# Fitting a nanobody to Campylobacter jejuni Cj0374

A lysine on a loop just past the end of a helix marks this site on Cj0374, a nucleotide-binding protein from Campylobacter jejuni. Beside it lies a helical surface of valine and leucine side chains among charged residues. The binder is a 121-residue nanobody. All structures and changes in binding described here are computational predictions, not experimental observations.

Target sequence: MASEHSFDISAALDKQELKNAFEQAKKELDSRYDLKGIKCEIDLSEKESIFKLSSSSEGKLDVLKDIVISKLIKRGINPKAIKELSRESGAMFRLNLKANDAIDSENAKKINKVIKDSKLKVNSSIRGEEIRVAAKQIDDLQAVMKLVKELDLELNISFKNLK

Starting nanobody: EVQLLESGGGEVQPGGSLRLSCAASGFTFSKLVMSWYRQAPGKQREWVSTILPSGVPVYAESVKGRFTISRDNAKNTLYLQMSSLRAEDTAVYYCAAIVLSLRGGEVNTYWGQGTLVTVKP

Numbering is sequential along each chain and follows no antibody scheme. At the start, the binder's Trp47, Thr50 and Val58 gather around that lysine, target Lys119. In the binder's CDR3 loop, Leu100 rests on target Val114, Leu147 and Leu151, while Leu102 and Gly105 make backbone hydrogen bonds to target Lys110. Every replacement is made in the binder and compared with the current lead, the best design so far.

## The CDR2 and CDR3 loops

What comes of combining serine 54 to aspartate, valine 58 to tryptophan, glycine 104 to phenylalanine and glycine 105 to arginine? The design ranks lower than the start. Val58 lay against target Lys119 and Gly105 bonded to target Lys110, while Ser54 and Gly104 had little or no contact. The variant has no reliable pose, so no single replacement can be blamed.

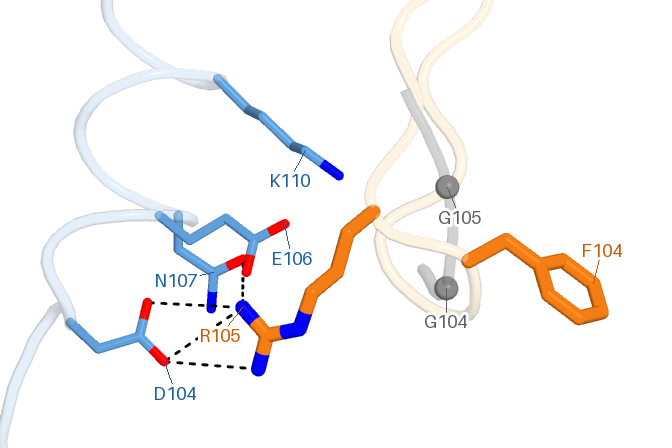
Glycine 105 to arginine and glycine 104 to phenylalanine near target Asp104, Glu106, Asn107 and Lys110, with old side chains gray, new ones orange and target residues blue. The close-ups each come from a single predicted structure, whose polar contacts are dashed; a bond that most other predictions lack is treated as absent in the text.

How does the set of leucine 52 to tyrosine, valine 56 to phenylalanine, arginine 103 to glutamine and glycine 105 to tryptophan fare? It gives a predicted loss. Leu52 sat against target Ser118 and Leu120, and Arg103 formed a salt bridge with target Glu154, which neutral glutamine cannot make. Lost charge or added aromatic bulk may be responsible, but the new placement is too uncertain to tell.

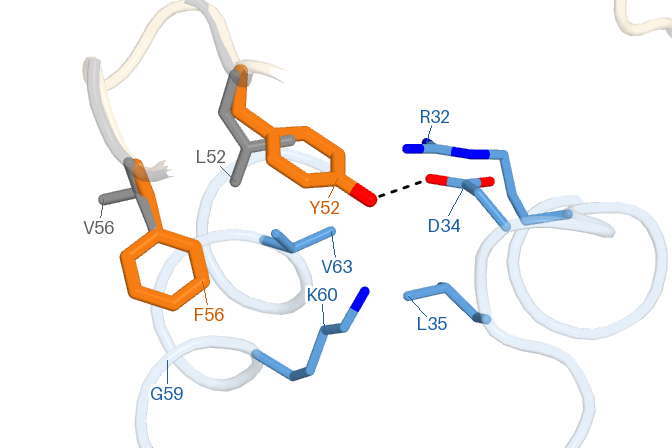
Leucine 52 to tyrosine and valine 56 to phenylalanine, with the old binder overlaid on the new pose, near target Arg32, Asp34, Leu35 and Lys60.

What about proline 53 to leucine alone? This scores below the current lead. Pro53 only grazed target Leu147 and Glu150, and the variant cannot be placed with confidence, so the contacts leave the result unexplained.

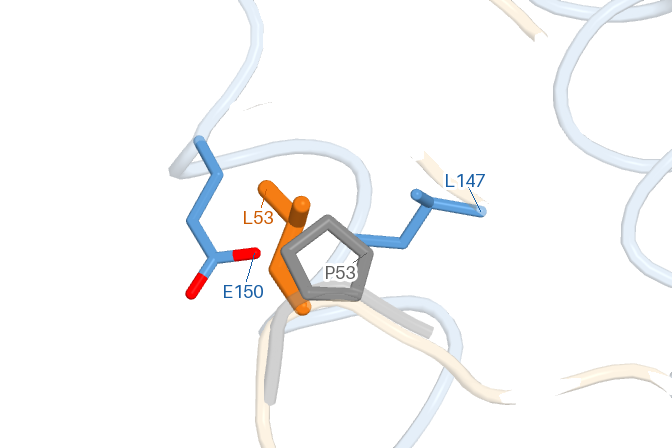
Proline 53 to leucine beside target Leu147 and Glu150.

Where does isoleucine 98 to arginine rank? It ranks lower. Ile98, in CDR3, leaned on target Asp117. Arginine could in principle pair with that acid, but no dependable pose emerges: a nearby opposite charge does not guarantee a salt bridge.

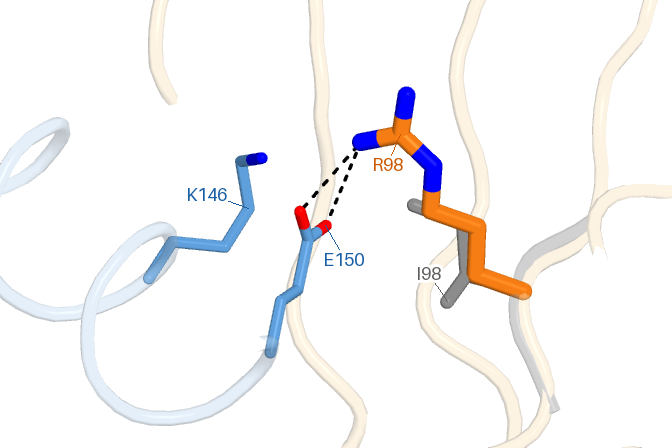
Isoleucine 98 to arginine, overlaid in the new pose, with target Lys146 and Glu150.

What does threonine 50 to aspartate do? The result is a predicted loss. Thr50 pressed against target Lys119, and the variant's position is unresolved. Much of a lysine side chain is hydrocarbon, so a carboxylate here might give up water without reaching the charged tip.

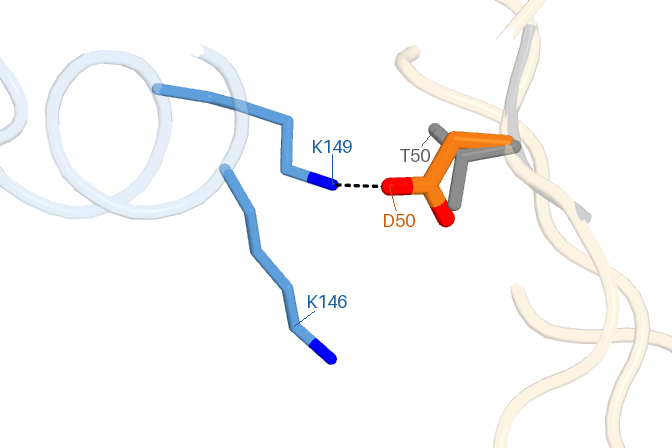
Threonine 50 to aspartate, overlaid in the new pose, with target Lys146 and Lys149.

How does valine 58 to isoleucine compare? It scores below the current lead. A side chain touching target Lys119 grows by just one carbon, yet no trustworthy pose remains. Shape may matter here, though there are no new contacts to confirm it.

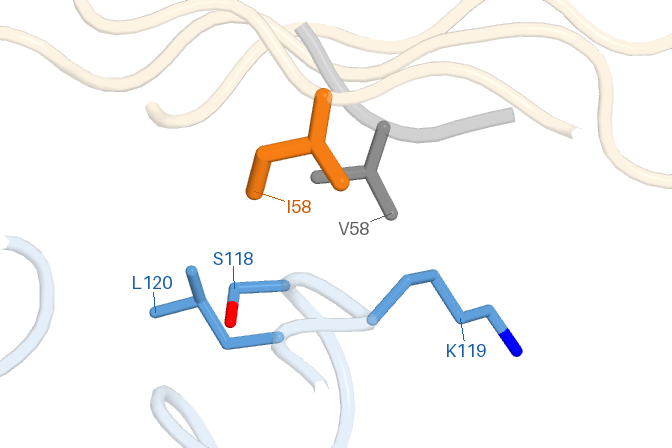
Valine 58 to isoleucine beside target Ser118, Lys119 and Leu120.

What follows from glycine 105 to tyrosine? The design ranks lower. Gly105 offered its backbone to target Lys110, whereas the tyrosine variant has no settled placement. Glycine allows backbone angles that other residues resist, which may explain why arginine and tryptophan here also belonged to lower-ranked designs.

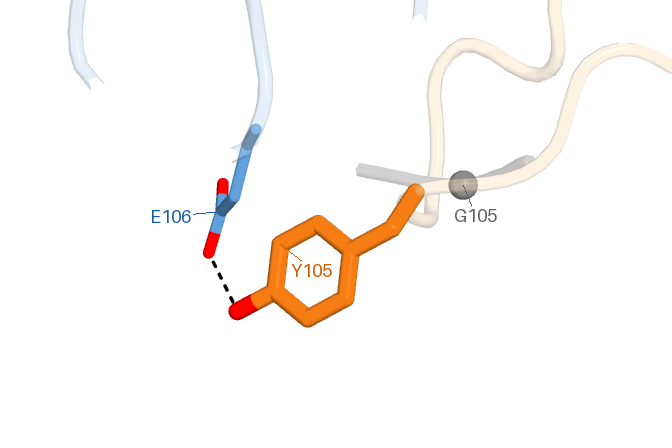
Glycine 105 to tyrosine, overlaid in the new pose, with target Glu106.

And valine 58 to arginine? This is a predicted loss, leaving the starting design as the current lead. A positive charge near target Lys119 and Lys121 could be repelled, although the pose is too doubtful to show it.

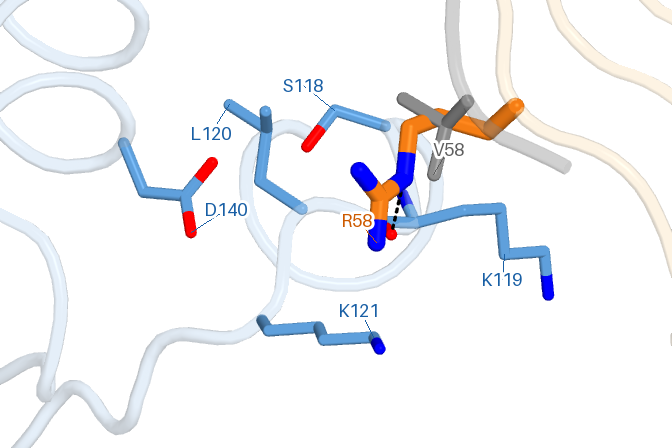
Valine 58 to arginine with target Ser118, Lys119, Leu120, Lys121 and Asp140.

## CDR1, its neighbouring loops and the target helices

What happens with serine 30 to lysine, proline 53 to leucine, valine 58 to threonine and leucine 102 to asparagine together? The design ranks far higher and becomes the current lead, carrying all four forward. Where Ser30 had no lasting contact, Lys30 hydrogen-bonds to the backbone of target Glu150, and Leu53 and the unchanged Leu32 settle against the same glutamate. Thr58 touches target Lys119 and Leu120. Elsewhere, Ser54 meets target Lys146 and Thr109 bonds to target Lys113.

In exchange, Asn102 gives up the leucine's contacts, and Arg103 loses its salt bridge. The grip seems to move from the CDR3 tip toward target Glu150, but no one replacement can take the credit, and Leu53 alone had ranked lower.

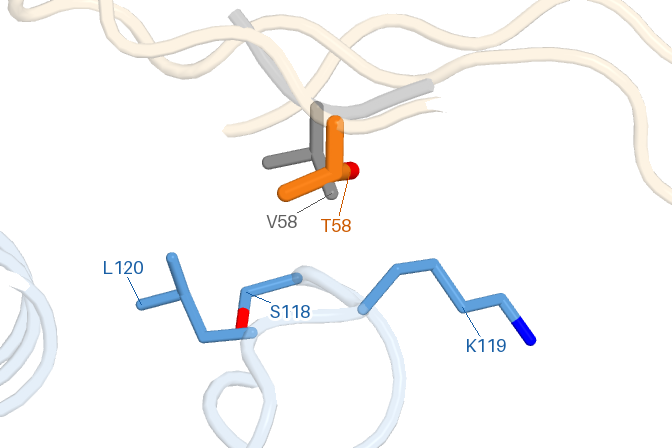
Valine 58 to threonine beside target Ser118, Lys119 and Leu120.

How does this design respond to valine 33 to isoleucine? It probably ranks lower, so valine stays. Val33 lightly brushed target Val114, Asp117, Ser118 and Leu147, while Ile33 brushes only Val114 and Leu147. The extra carbon adds no firm packing in this model.

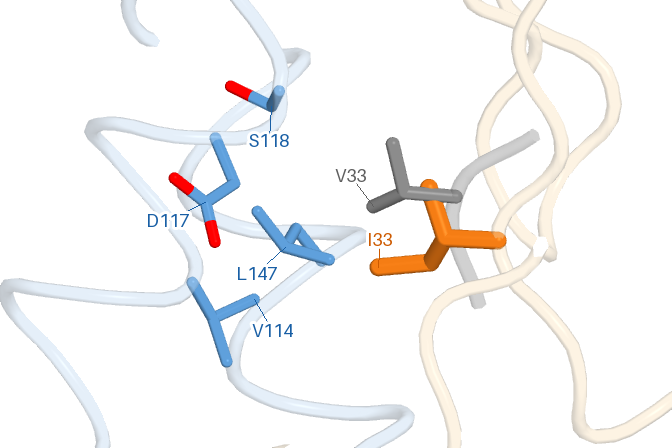
Valine 33 to isoleucine among target Val114, Asp117, Ser118 and Leu147.

What is the effect of glycine 104 to serine? A slight predicted gain brings Ser104 into the current lead. Gly104 skimmed target Lys110, and serine has no steady partner, though binder Leu32 now reaches target Leu151. Any benefit is presumably indirect, perhaps through a less flexible CDR3.

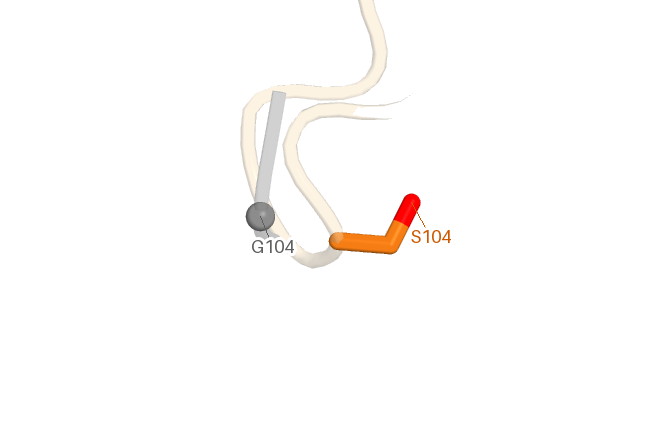
Glycine 104 to serine, with no target residue near enough to draw.

## The loop around target Lys119

Where does threonine 58 to tryptophan land? It scores below the current lead. Thr58 rested on target Lys119, while Trp58 covers target Ser118, Lys119 and Leu120 and hydrogen-bonds to the backbone there. However, Thr50 leaves target Lys119, Leu52 leaves target Ser118, and Lys30 loses its bond to target Glu150. Despite other new contacts, the large ring appears to disturb more than it contributes.

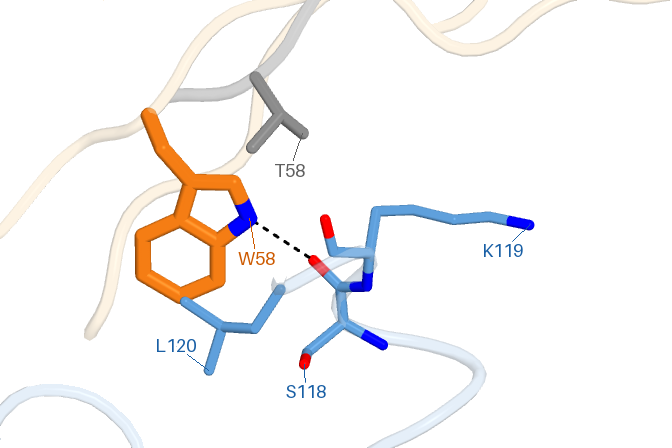
Threonine 58 to tryptophan beside target Ser118, Lys119 and Leu120.

## The surface around target Leu147 and Glu150

What results from lysine 30 to serine, valine 33 to isoleucine, leucine 52 to isoleucine and leucine 100 to tyrosine? The predicted loss is large. Ile33 and Ile52 reach target Leu147, and Tyr100 bonds to target Asn107. But Ser30 lacks the bond to target Glu150, and Leu32 comes away from target Glu150 and Leu151. Loosening CDR1 is a plausible cause, though this trial does not isolate it.

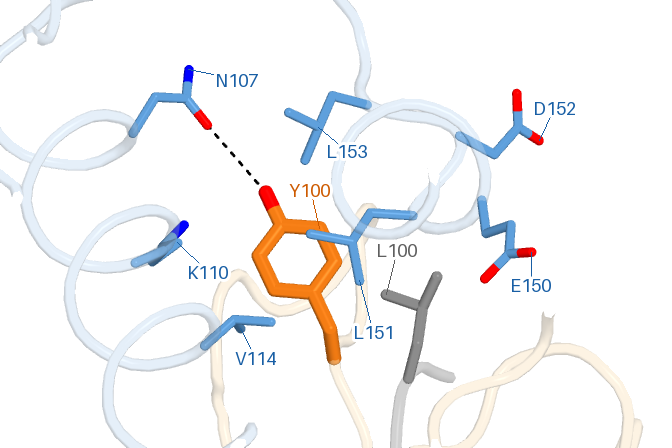
Leucine 100 to tyrosine with target Asn107, Lys110, Val114, Leu151 and Leu153.

How does leucine 32 to glutamate fare? It ranks far lower. Leu32 lay on target Glu150 and Leu151, and the variant finds no convincing pose. A carboxylate would likely be repelled by the glutamate and poorly solvated beside the leucine.

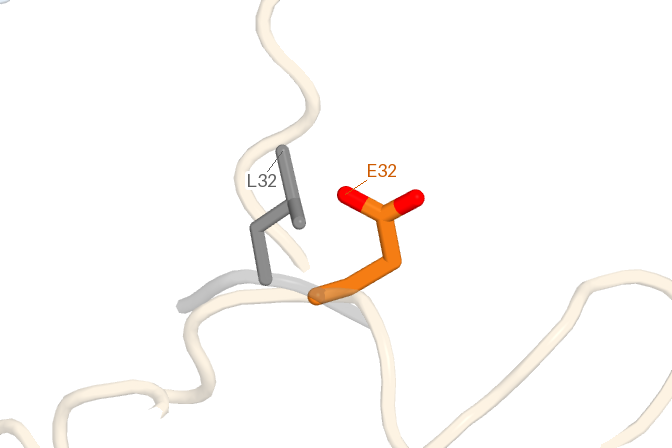
Leucine 32 to glutamate, overlaid in the new pose, with no target residue near enough to draw.

What of lysine 30 to serine, valine 33 to isoleucine, leucine 52 to valine and leucine 53 to proline? Together they score far below the current lead. The pose shifts: Ile33 and Pro53 meet target Leu147, while Val52 keeps target Leu120 but not Ser118. Binder positions 30, 32 and 53 all lose their hold on target Glu150, again suggesting that this cluster matters.

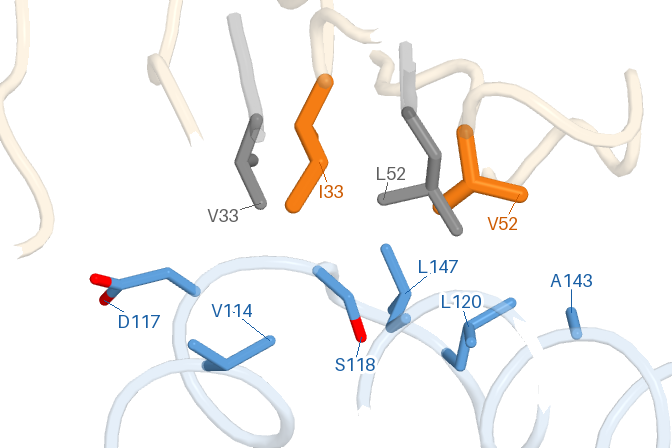
Leucine 52 to valine and valine 33 to isoleucine with target Val114, Asp117, Ser118, Leu120, Ala143 and Leu147.

What does valine 33 to isoleucine do by itself in the current lead? It ranks higher and is kept. Ile33 fits against target Val114, Asp117, Ser118 and Leu147, which valine only grazed, although Leu32 loses target Leu151 and Ile98 loses target Lys113. The extra carbon seems to fill a gap. The earlier single trial, a probable loss, differed only in having Gly104, so the benefit may depend on context or partly reflect variation between predictions.

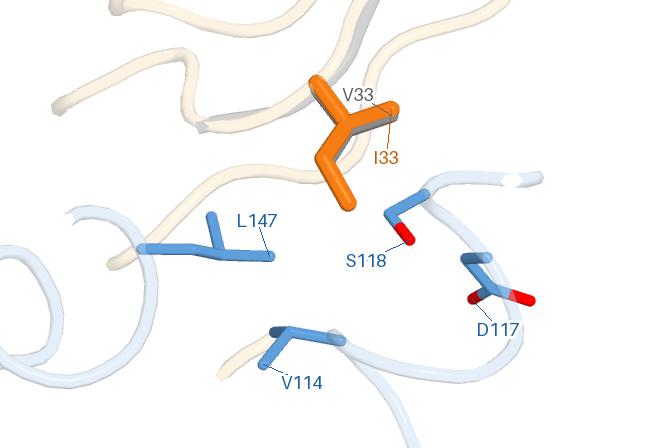
Valine 33 to isoleucine with target Val114, Asp117, Ser118 and Leu147.

## The whole interface

The best design carries Lys30, Ile33, Leu53, Thr58, Asn102 and Ser104. It ranks far higher than the start, and its predicted interface is moderately confident.

Final nanobody: EVQLLESGGGEVQPGGSLRLSCAASGFTFKKLIMSWYRQAPGKQREWVSTILLSGVPTYAESVKGRFTISRDNAKNTLYLQMSSLRAEDTAVYYCAAIVLSNRSGEVNTYWGQGTLVTVKP

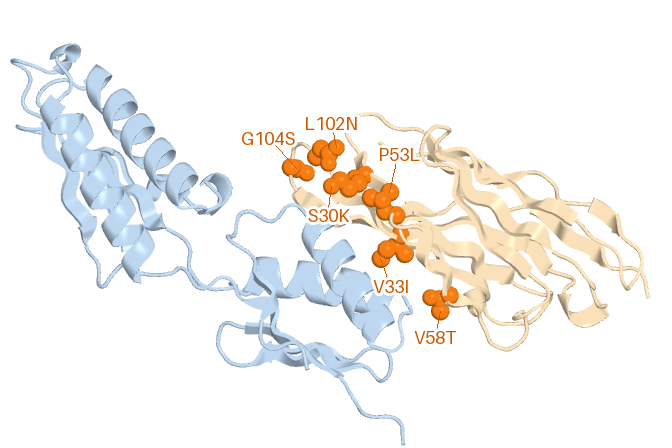
The final complex, with the target pale blue, the binder pale orange and side chains that differ from the start as orange spheres.

The predictions favor a binder that surrounds target Glu150, with a long hydrogen-bond donor at position 30 and leucines at 32 and 53. Of these, only Leu32 is supported by a single replacement. Isoleucine at 33 can fill the space between target Val114 and Leu147, at least alongside Ser104.

Around target Lys119, they favor Trp47 with small, neutral side chains at 50 and 58, and Leu52 against target Ser118 and Leu120. In CDR3, the best design keeps aliphatic residues at 98, 100 and 107, with Gly105 bonding to target Lys110 and Thr109 to target Lys113.

They disfavor acids at binder positions 32 and 50, arginine at 98, bulky residues at 105, and side chains larger than valine or threonine at 58, even when the larger residue makes more contacts of its own.